# Nanobody mutations against a putative ribosomal protein L11 methyltransferase

Target, from Protochlamydia: MKEFYRLSFQNKLSLEEAWQELEMAGLELAYGEEEDDKVILYLYLNSSEEICSYSWIDTYEKTTLSPIDWEAQWASHGLDFHDGAVHVSFEAYGKEAKSIMLKPGPGFGDLSHPTTHLVLRLMARFINGQSIVDIGSGSGVLSLAAIAMGASFAYGIDIDPAAIEHAVQNAAFNQMDASCHFCLPGDFQFNSLDAPLIVMNMISSEQQVAWESLPILHALPGLRLVSGIRQEEREAYMNQVKSWGWTLKEEIEQDGWLGFCFTSAS

Starting nanobody, numbered sequentially: QVQLVESGGGLVQPRGSLRLSCAASGFKLRFAIVSWYRQAPGKEREMVSTIIGSGGTTNYSDSVKGRFTISRDNAKNTVYLHMNSLKPEDTAVYYCNALLPTRNPWGQGTQVTVSS

This is the structural model for those sequences.
Amino acid sequence: MKEFYRLSFQNKLSLEEAWQELEMAGLELAYGEEEDDKVILYLYLNSSEEICSYSWIDTYEKTTLSPIDWEAQWASHGLDFHDGAVHVSFEAYGKEAKSIMLKPGPGFGDLSHPTTHLVLRLMARFINGQSIVDIGSGSGVLSLAAIAMGASFAYGIDIDPAAIEHAVQNAAFNQMDASCHFCLPGDFQFNSLDAPLIVMNMISSEQQVAWESLPILHALPGLRLVSGIRQEEREAYMNQVKSWGWTLKEEIEQDGWLGFCFTSAS
Amino acid sequence: QVQLVESGGGLVQPRGSLRLSCAASGFKLRFAIVSWYRQAPGKEREMVSTIIGSGGTTNYSDSVKGRFTISRDNAKNTVYLHMNSLKPEDTAVYYCNALLPTRNPWGQGTQVTVSS
């Protein structure tokens, strides 16, 4: 029965070179990582004697797979995670000196997705002091980003009470609680928003459900910034949007995902 | 920095098929343990399938065995989940996960909806 081992070395072979050498030796490799000149590699061995002759291995030990670490997951999404929060800078969108911080939570994967990047790019172009409505607000990232980008107020709408609570906490954490309001669709009251910018980042089937629950916003004149559409869905989605009477103002693409700015004249 | 991007979700008819993709940046998937997980509304996240190591050893949960296939394309740095014979019970957000020695990235998920 093979046992699980961790080995490491520094300033020797690359991960690629070590992986190839051990694989060619017929060893069963599991996973590995290289950062700078440090390599960590895990494999299955009948005994440590199978690797003791490799002079480039600095250490090895018998071990087991670690359980999933949710905080490490958040740190590893390619985000600036430190001091208990993800730090999001808007420098890439021309908003130098603007940033937000988000606490860890179950709905937090959206910052690393191309659709989030697409919506943020559109928001940076079209926000100019107006209110915004963030449909499917989740952790509140787009609402908070909108305030950081110069929106006057952000309304976040979500069907999940836990997401609303998380978004409220994130707004307070950023000292934006006076500029944001998060609520369920049934609690949303649209009184006098003058041409708000509507933002929606969700897949096409969820968009349909959201619009059906918010018919006043669906019909409202003005701009919508929308993502969550695959390139292969474009034709069908554009036909649906045309049936709503919306017109295309802007289209951008990233990694097979599409982002749009539409206008509704009503 | 390491990222995973899922794609290929959508609305599909019962007994239909769908292919999910998980593309990695910042690391090579062949050096990671790559898993698909799913989470249906009101349920805990559950493992669906895993592909491990140099040999590409695969594992499947009992609920998908025989219907789903995980595969890896090292040249494209992408892992796939081929889903066949889909059922309404397969409706969930599907997440890609990679386990590295010091990192455990997750994708944001892709929605799969099987109509009834």

All structures here are modeled, so every binding effect is a prediction rather than a measurement.

## N104L

The binder's N104, in CDR3, only grazes target D69, Q73 and S76. What does leucine do there?

The design is predicted to bind much more tightly and becomes the parent sequence. Leucine packs against target Q73, and the pose shifts, bringing the binder's framework against target H113 and E232. The gain may owe as much to this repositioning as to local packing.

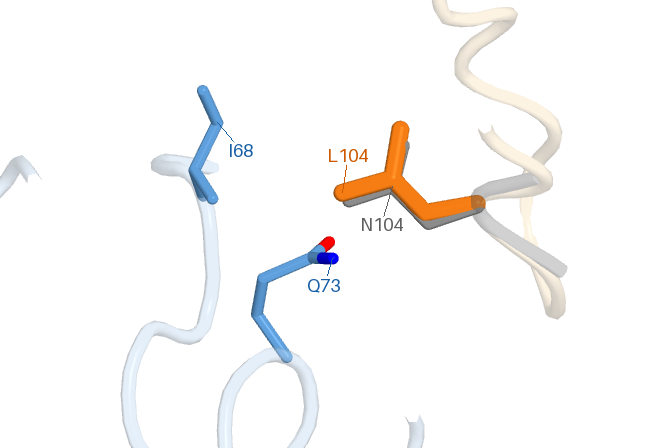
N104L (old side chain gray, new orange) near target I68 and Q73 (blue), with the old binder laid onto the new pose. Throughout, dashed lines are the polar contacts of just the one model drawn; only those that persist from model to model count as bonds in the text.

## L99R

The binder's L99, also in CDR3, rests against target Y31. How does arginine compare?

It scores above the parent sequence and is carried forward. R99 hydrogen-bonds to the side chain and backbone of target S66, probably because it combines long reach with a hydrogen-donating tip.

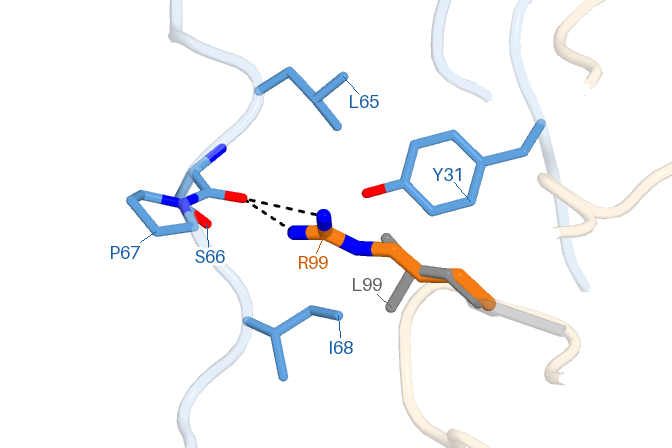
L99R near target Y31 and S66.

## S54I

In CDR2, S54 contacts target W19 and E23, and both packs against and hydrogen-bonds to target L29. What follows from substituting isoleucine?

The mutation is computed to be strongly unfavorable. Isoleucine still touches W19 and E23 but loses L29, and the neighboring backbone bond to target A30 disappears. A branched side chain without a hydroxyl seems to disrupt this backbone pairing.

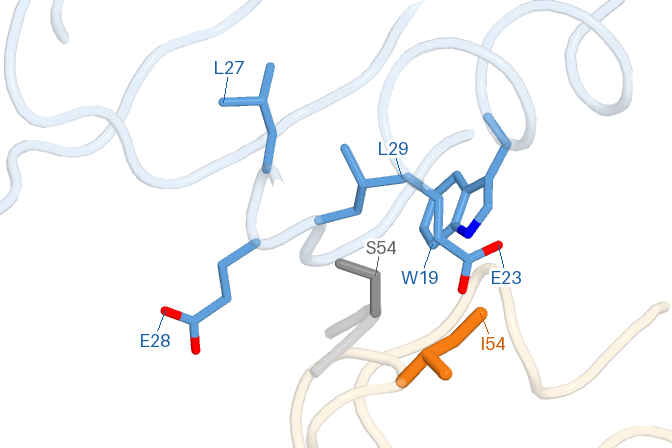
S54I near target W19, E23 and L29.

## I52N/G53Y/R99K/L100F

The binder's I52 skims target A30 and Y44, G53 pairs with A30's backbone, R99 bonds to target S66, and L100 lies against target E33. What if all four change?

The design scores far below the parent sequence, and no reliable pose emerges. Tyrosine might crowd the backbone pairing, but the mutations' effects cannot be separated here.

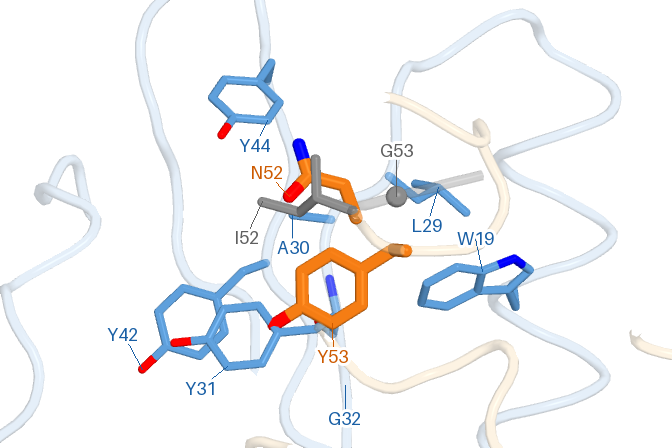
G53Y and I52N laid onto the parent's pose, near target A30, Y31 and Y44.

## R99T

The binder's R99 hydrogen-bonds to target S66. How does threonine fare in its place?

It is predicted to weaken binding sharply. T99 packs on target Y31, apparently too short to reach S66, and other binder contacts with target L65, W70 and E33 vanish.

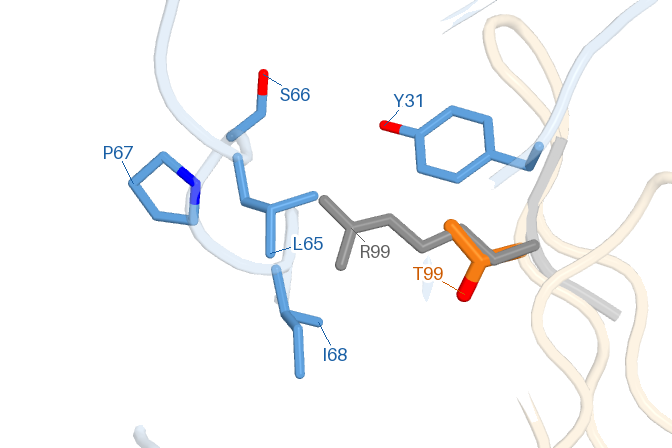
R99T near target Y31, L65 and S66.

## K28L/F31L/S54L/R103S

The binder's K28 and R103 form salt bridges with target E16 and E33, respectively. Its F31 nestles against target L15, E16 and W19, while its S54 bonds to target L29. What comes of three leucines and a serine?

This design is far inferior by the score and has no dependable pose. Removing charges, an aromatic ring and a hydroxyl together probably costs too many anchors, though no single mutation can be blamed.

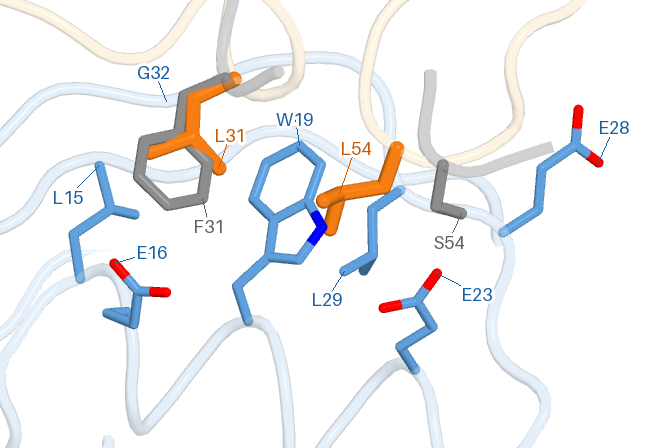
F31L and S54L laid onto the parent's pose, near target L15, W19 and L29.

## I52V/R99I/R103Y/L104W

The binder's I52 brushes target A30, while its R99, R103 and L104 engage target S66, E33 and Q73, respectively. How does a more hydrophobic set perform?

It is predicted to bind more weakly. V52 packs against target A30 and W104 against target D69, but the S66 bonds and E33 salt bridge are gone. The new packing apparently fails to repay these and other losses.

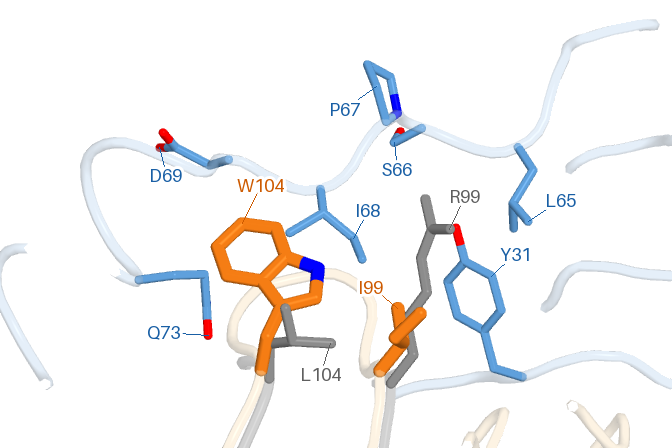
R99I and L104W near target Y31, S66, D69 and Q73.

## R99W

The binder's R99 reaches the side chain and backbone of target S66. What does tryptophan offer instead?

The design scores well below the parent sequence, by a large margin. W99 lies against target Y31, L65 and I68 but does not bond to S66, and the binder's W106 loses target W70. Bulk seems a poor substitute for arginine's hydrogen bonds.

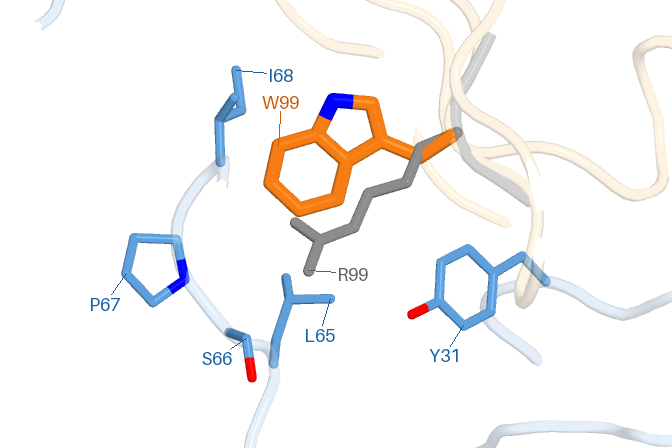
R99W near target Y31, L65, S66 and I68.

## A32R

In CDR1, A32 makes only glancing contact with target A30 and Y31. What is the effect of arginine?

It is computed to be highly unfavorable. R32 bonds to the backbone of target G32, yet other binder contacts with target W19, F108 and M202 are lost. The larger side chain may nudge the whole nanobody out of place.

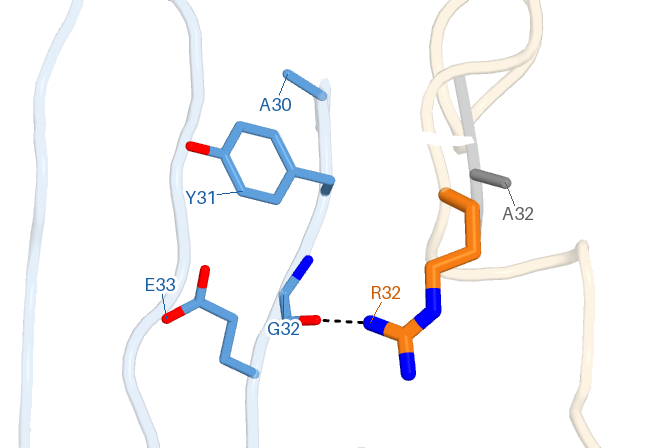
A32R near target A30, Y31 and G32.

## K28L/R30G/I52W/L100G

The binder's K28 and R30 both form salt bridges with target E16, I52 sits at the edge of target A30, and L100 meets target E33. How does this combination change things?

Binding is predicted to weaken greatly, and the model finds no trustworthy pose. Losing both positive partners of E16 is a plausible cause, but the other mutations may contribute.

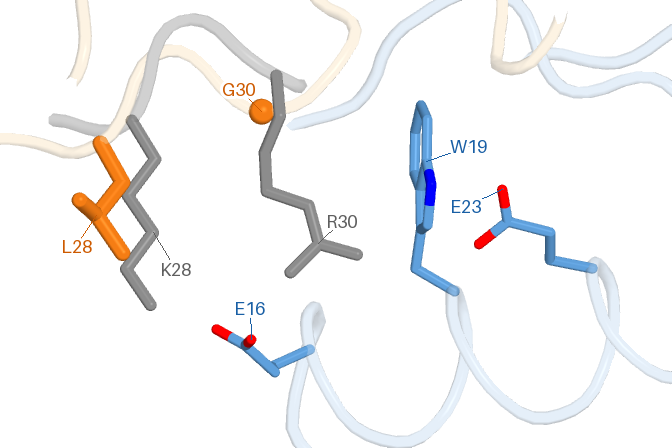
K28L and R30G laid onto the parent's pose, near target E16 and W19.

## I33E

The binder's I33, in CDR1, packs against target Y31 and L65. What happens with glutamate?

The design is inferior by the score. Glutamate hardly reaches target A30 and Y31 and loses L65, suggesting that a charge is ill suited to this hydrophobic patch.

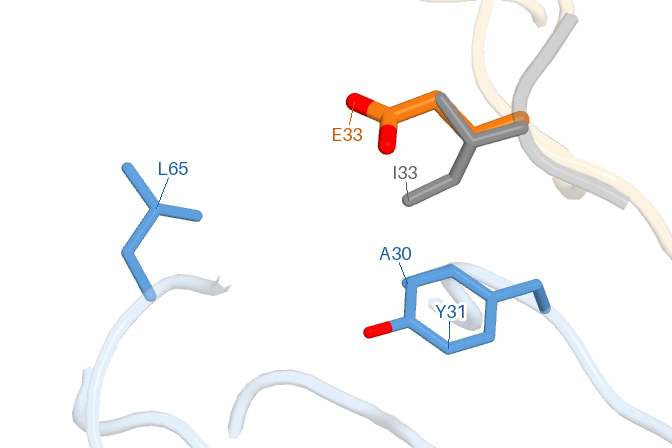
I33E near target A30, Y31 and L65.

## R30K/V34T/G55M/T102S

The binder's R30 pairs with target E16 and its T102 hydrogen-bonds to target E33, while V34 and G55 have no lasting target contact. What do these mutations do together?

They are predicted to strengthen binding, and this design becomes the parent sequence. K30 and S102 preserve the old interactions, T34 stays clear of the target, and M55 adds packing against target E28. That added contact could explain the gain, but no design isolates it.

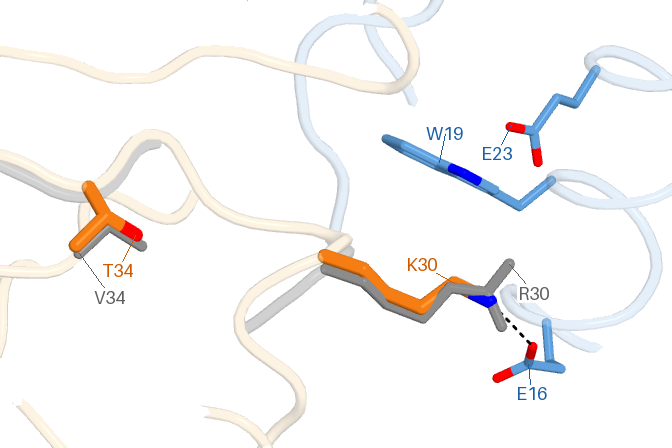
R30K and V34T, with target E16, W19 and E23.

## A32H/G53P/S54D/L100I

The binder's A32 lightly touches target A30 and Y31, its G53 and S54 pair with the backbone of target A30 and L29, and its L100 contacts target E33. Where does replacing them lead?

The design scores far lower, with no convincing pose. Proline lacks a backbone hydrogen to donate, and aspartate would sit near the negative target E23. Either could disturb CDR2, although neither is tested alone.

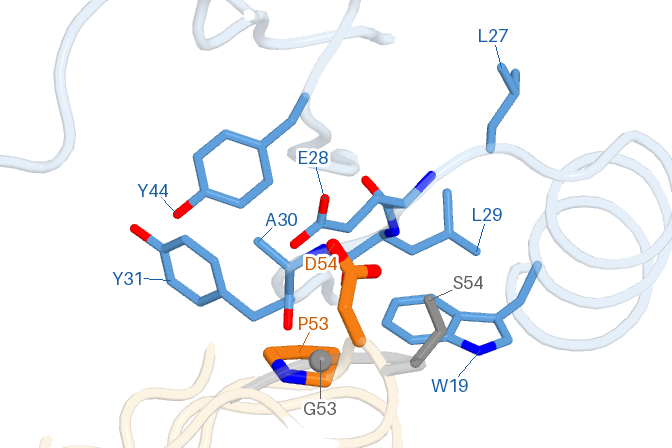
S54D and G53P laid onto the parent's pose, near target W19, L29 and A30.

## K28R/I52T/T57S/L104N

The binder's K28 forms a salt bridge with target E16, I52 packs on target A30, T57 grazes target E28, and L104 rests on target I68 and Q73. How does this set compare?

It is predicted to bind much more weakly. N104 bonds to the backbone of target D69, but R28 loses the salt bridge, T52 loses the A30 packing, and S57 has no stable contact. Reversing the earlier N104L gain is probably part of the cost.

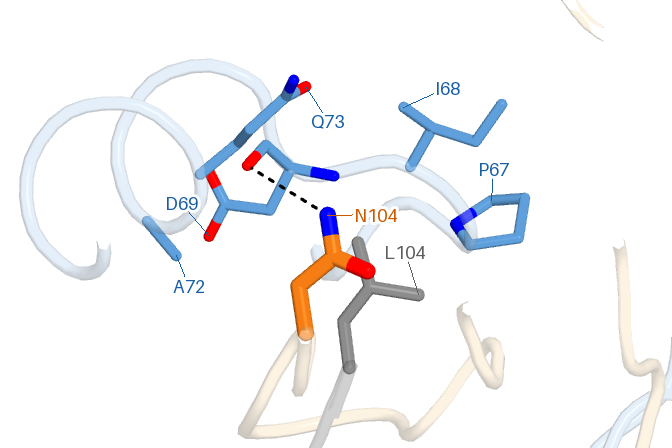
L104N near target I68, D69 and Q73.

## L100F

The binder's L100, in CDR3, packs against target E33. What does phenylalanine do on its own?

The mutation is computed to be very unfavorable, leaving no credible pose. The ring may not fit beside the target's strand, though contacts cannot confirm this. L100F alone could thus account for the result of I52N/G53Y/R99K/L100F.

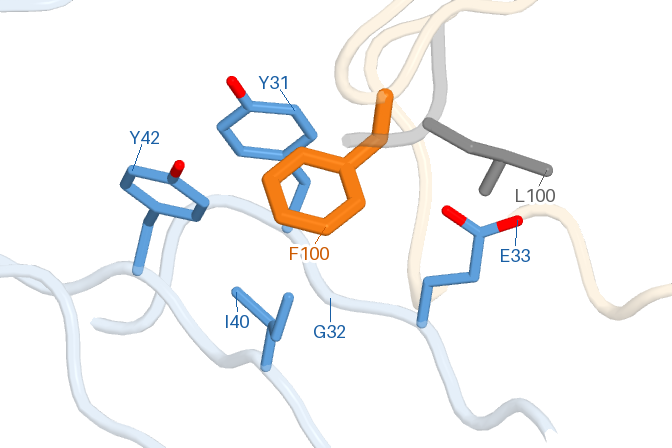
L100F laid onto the parent's pose, near target Y31, E33 and Y42.

## What the predictions favor

The best design carries R30K/V34T/G55M/L99R/T102S/N104L and scores far above the start, with a confidently modeled interface.

Final sequence: QVQLVESGGGLVQPRGSLRLSCAASGFKLKFAITSWYRQAPGKEREMVSTIIGSMGTTNYSDSVKGRFTISRDNAKNTVYLHMNSLKPEDTAVYYCNARLPSRLPWGQGTQVTVSS

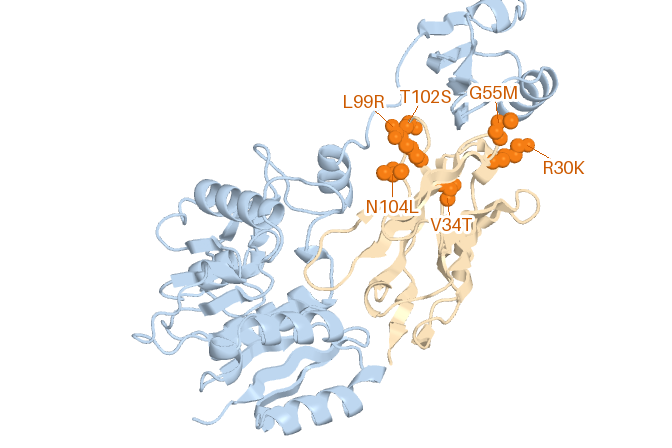
The final complex, with the target pale blue, the binder pale orange and mutated side chains as orange spheres.

In CDR1, the predictions favor positive side chains at 28 and 30 facing target E16, aromatic F31 against target L15 and W19, a small residue at 32, and hydrophobic I33 against target Y31 and L65. In CDR2, they favor small G53 and S54 pairing with the backbone of target A30 and L29, with M55 possibly helping at target E28. Support for positions 28, 30, 31, 53 and 55 comes only from contacts and combined mutations.

In CDR3, they favor arginine at 99 to reach target S66, leucine at 100, and leucine at 104 against target I68 and Q73. The binder's P101 packs on target Y31 and Y42, and a small hydroxyl residue at 102 bonds to target E33. Framework residues Q39, P41 and W106 extend the interface, though none is varied.

The predictions argue against arginine at binder position 32, glutamate at 33, isoleucine at 54, phenylalanine at 100, and trading the hydrogen bonds of R99 for packing alone.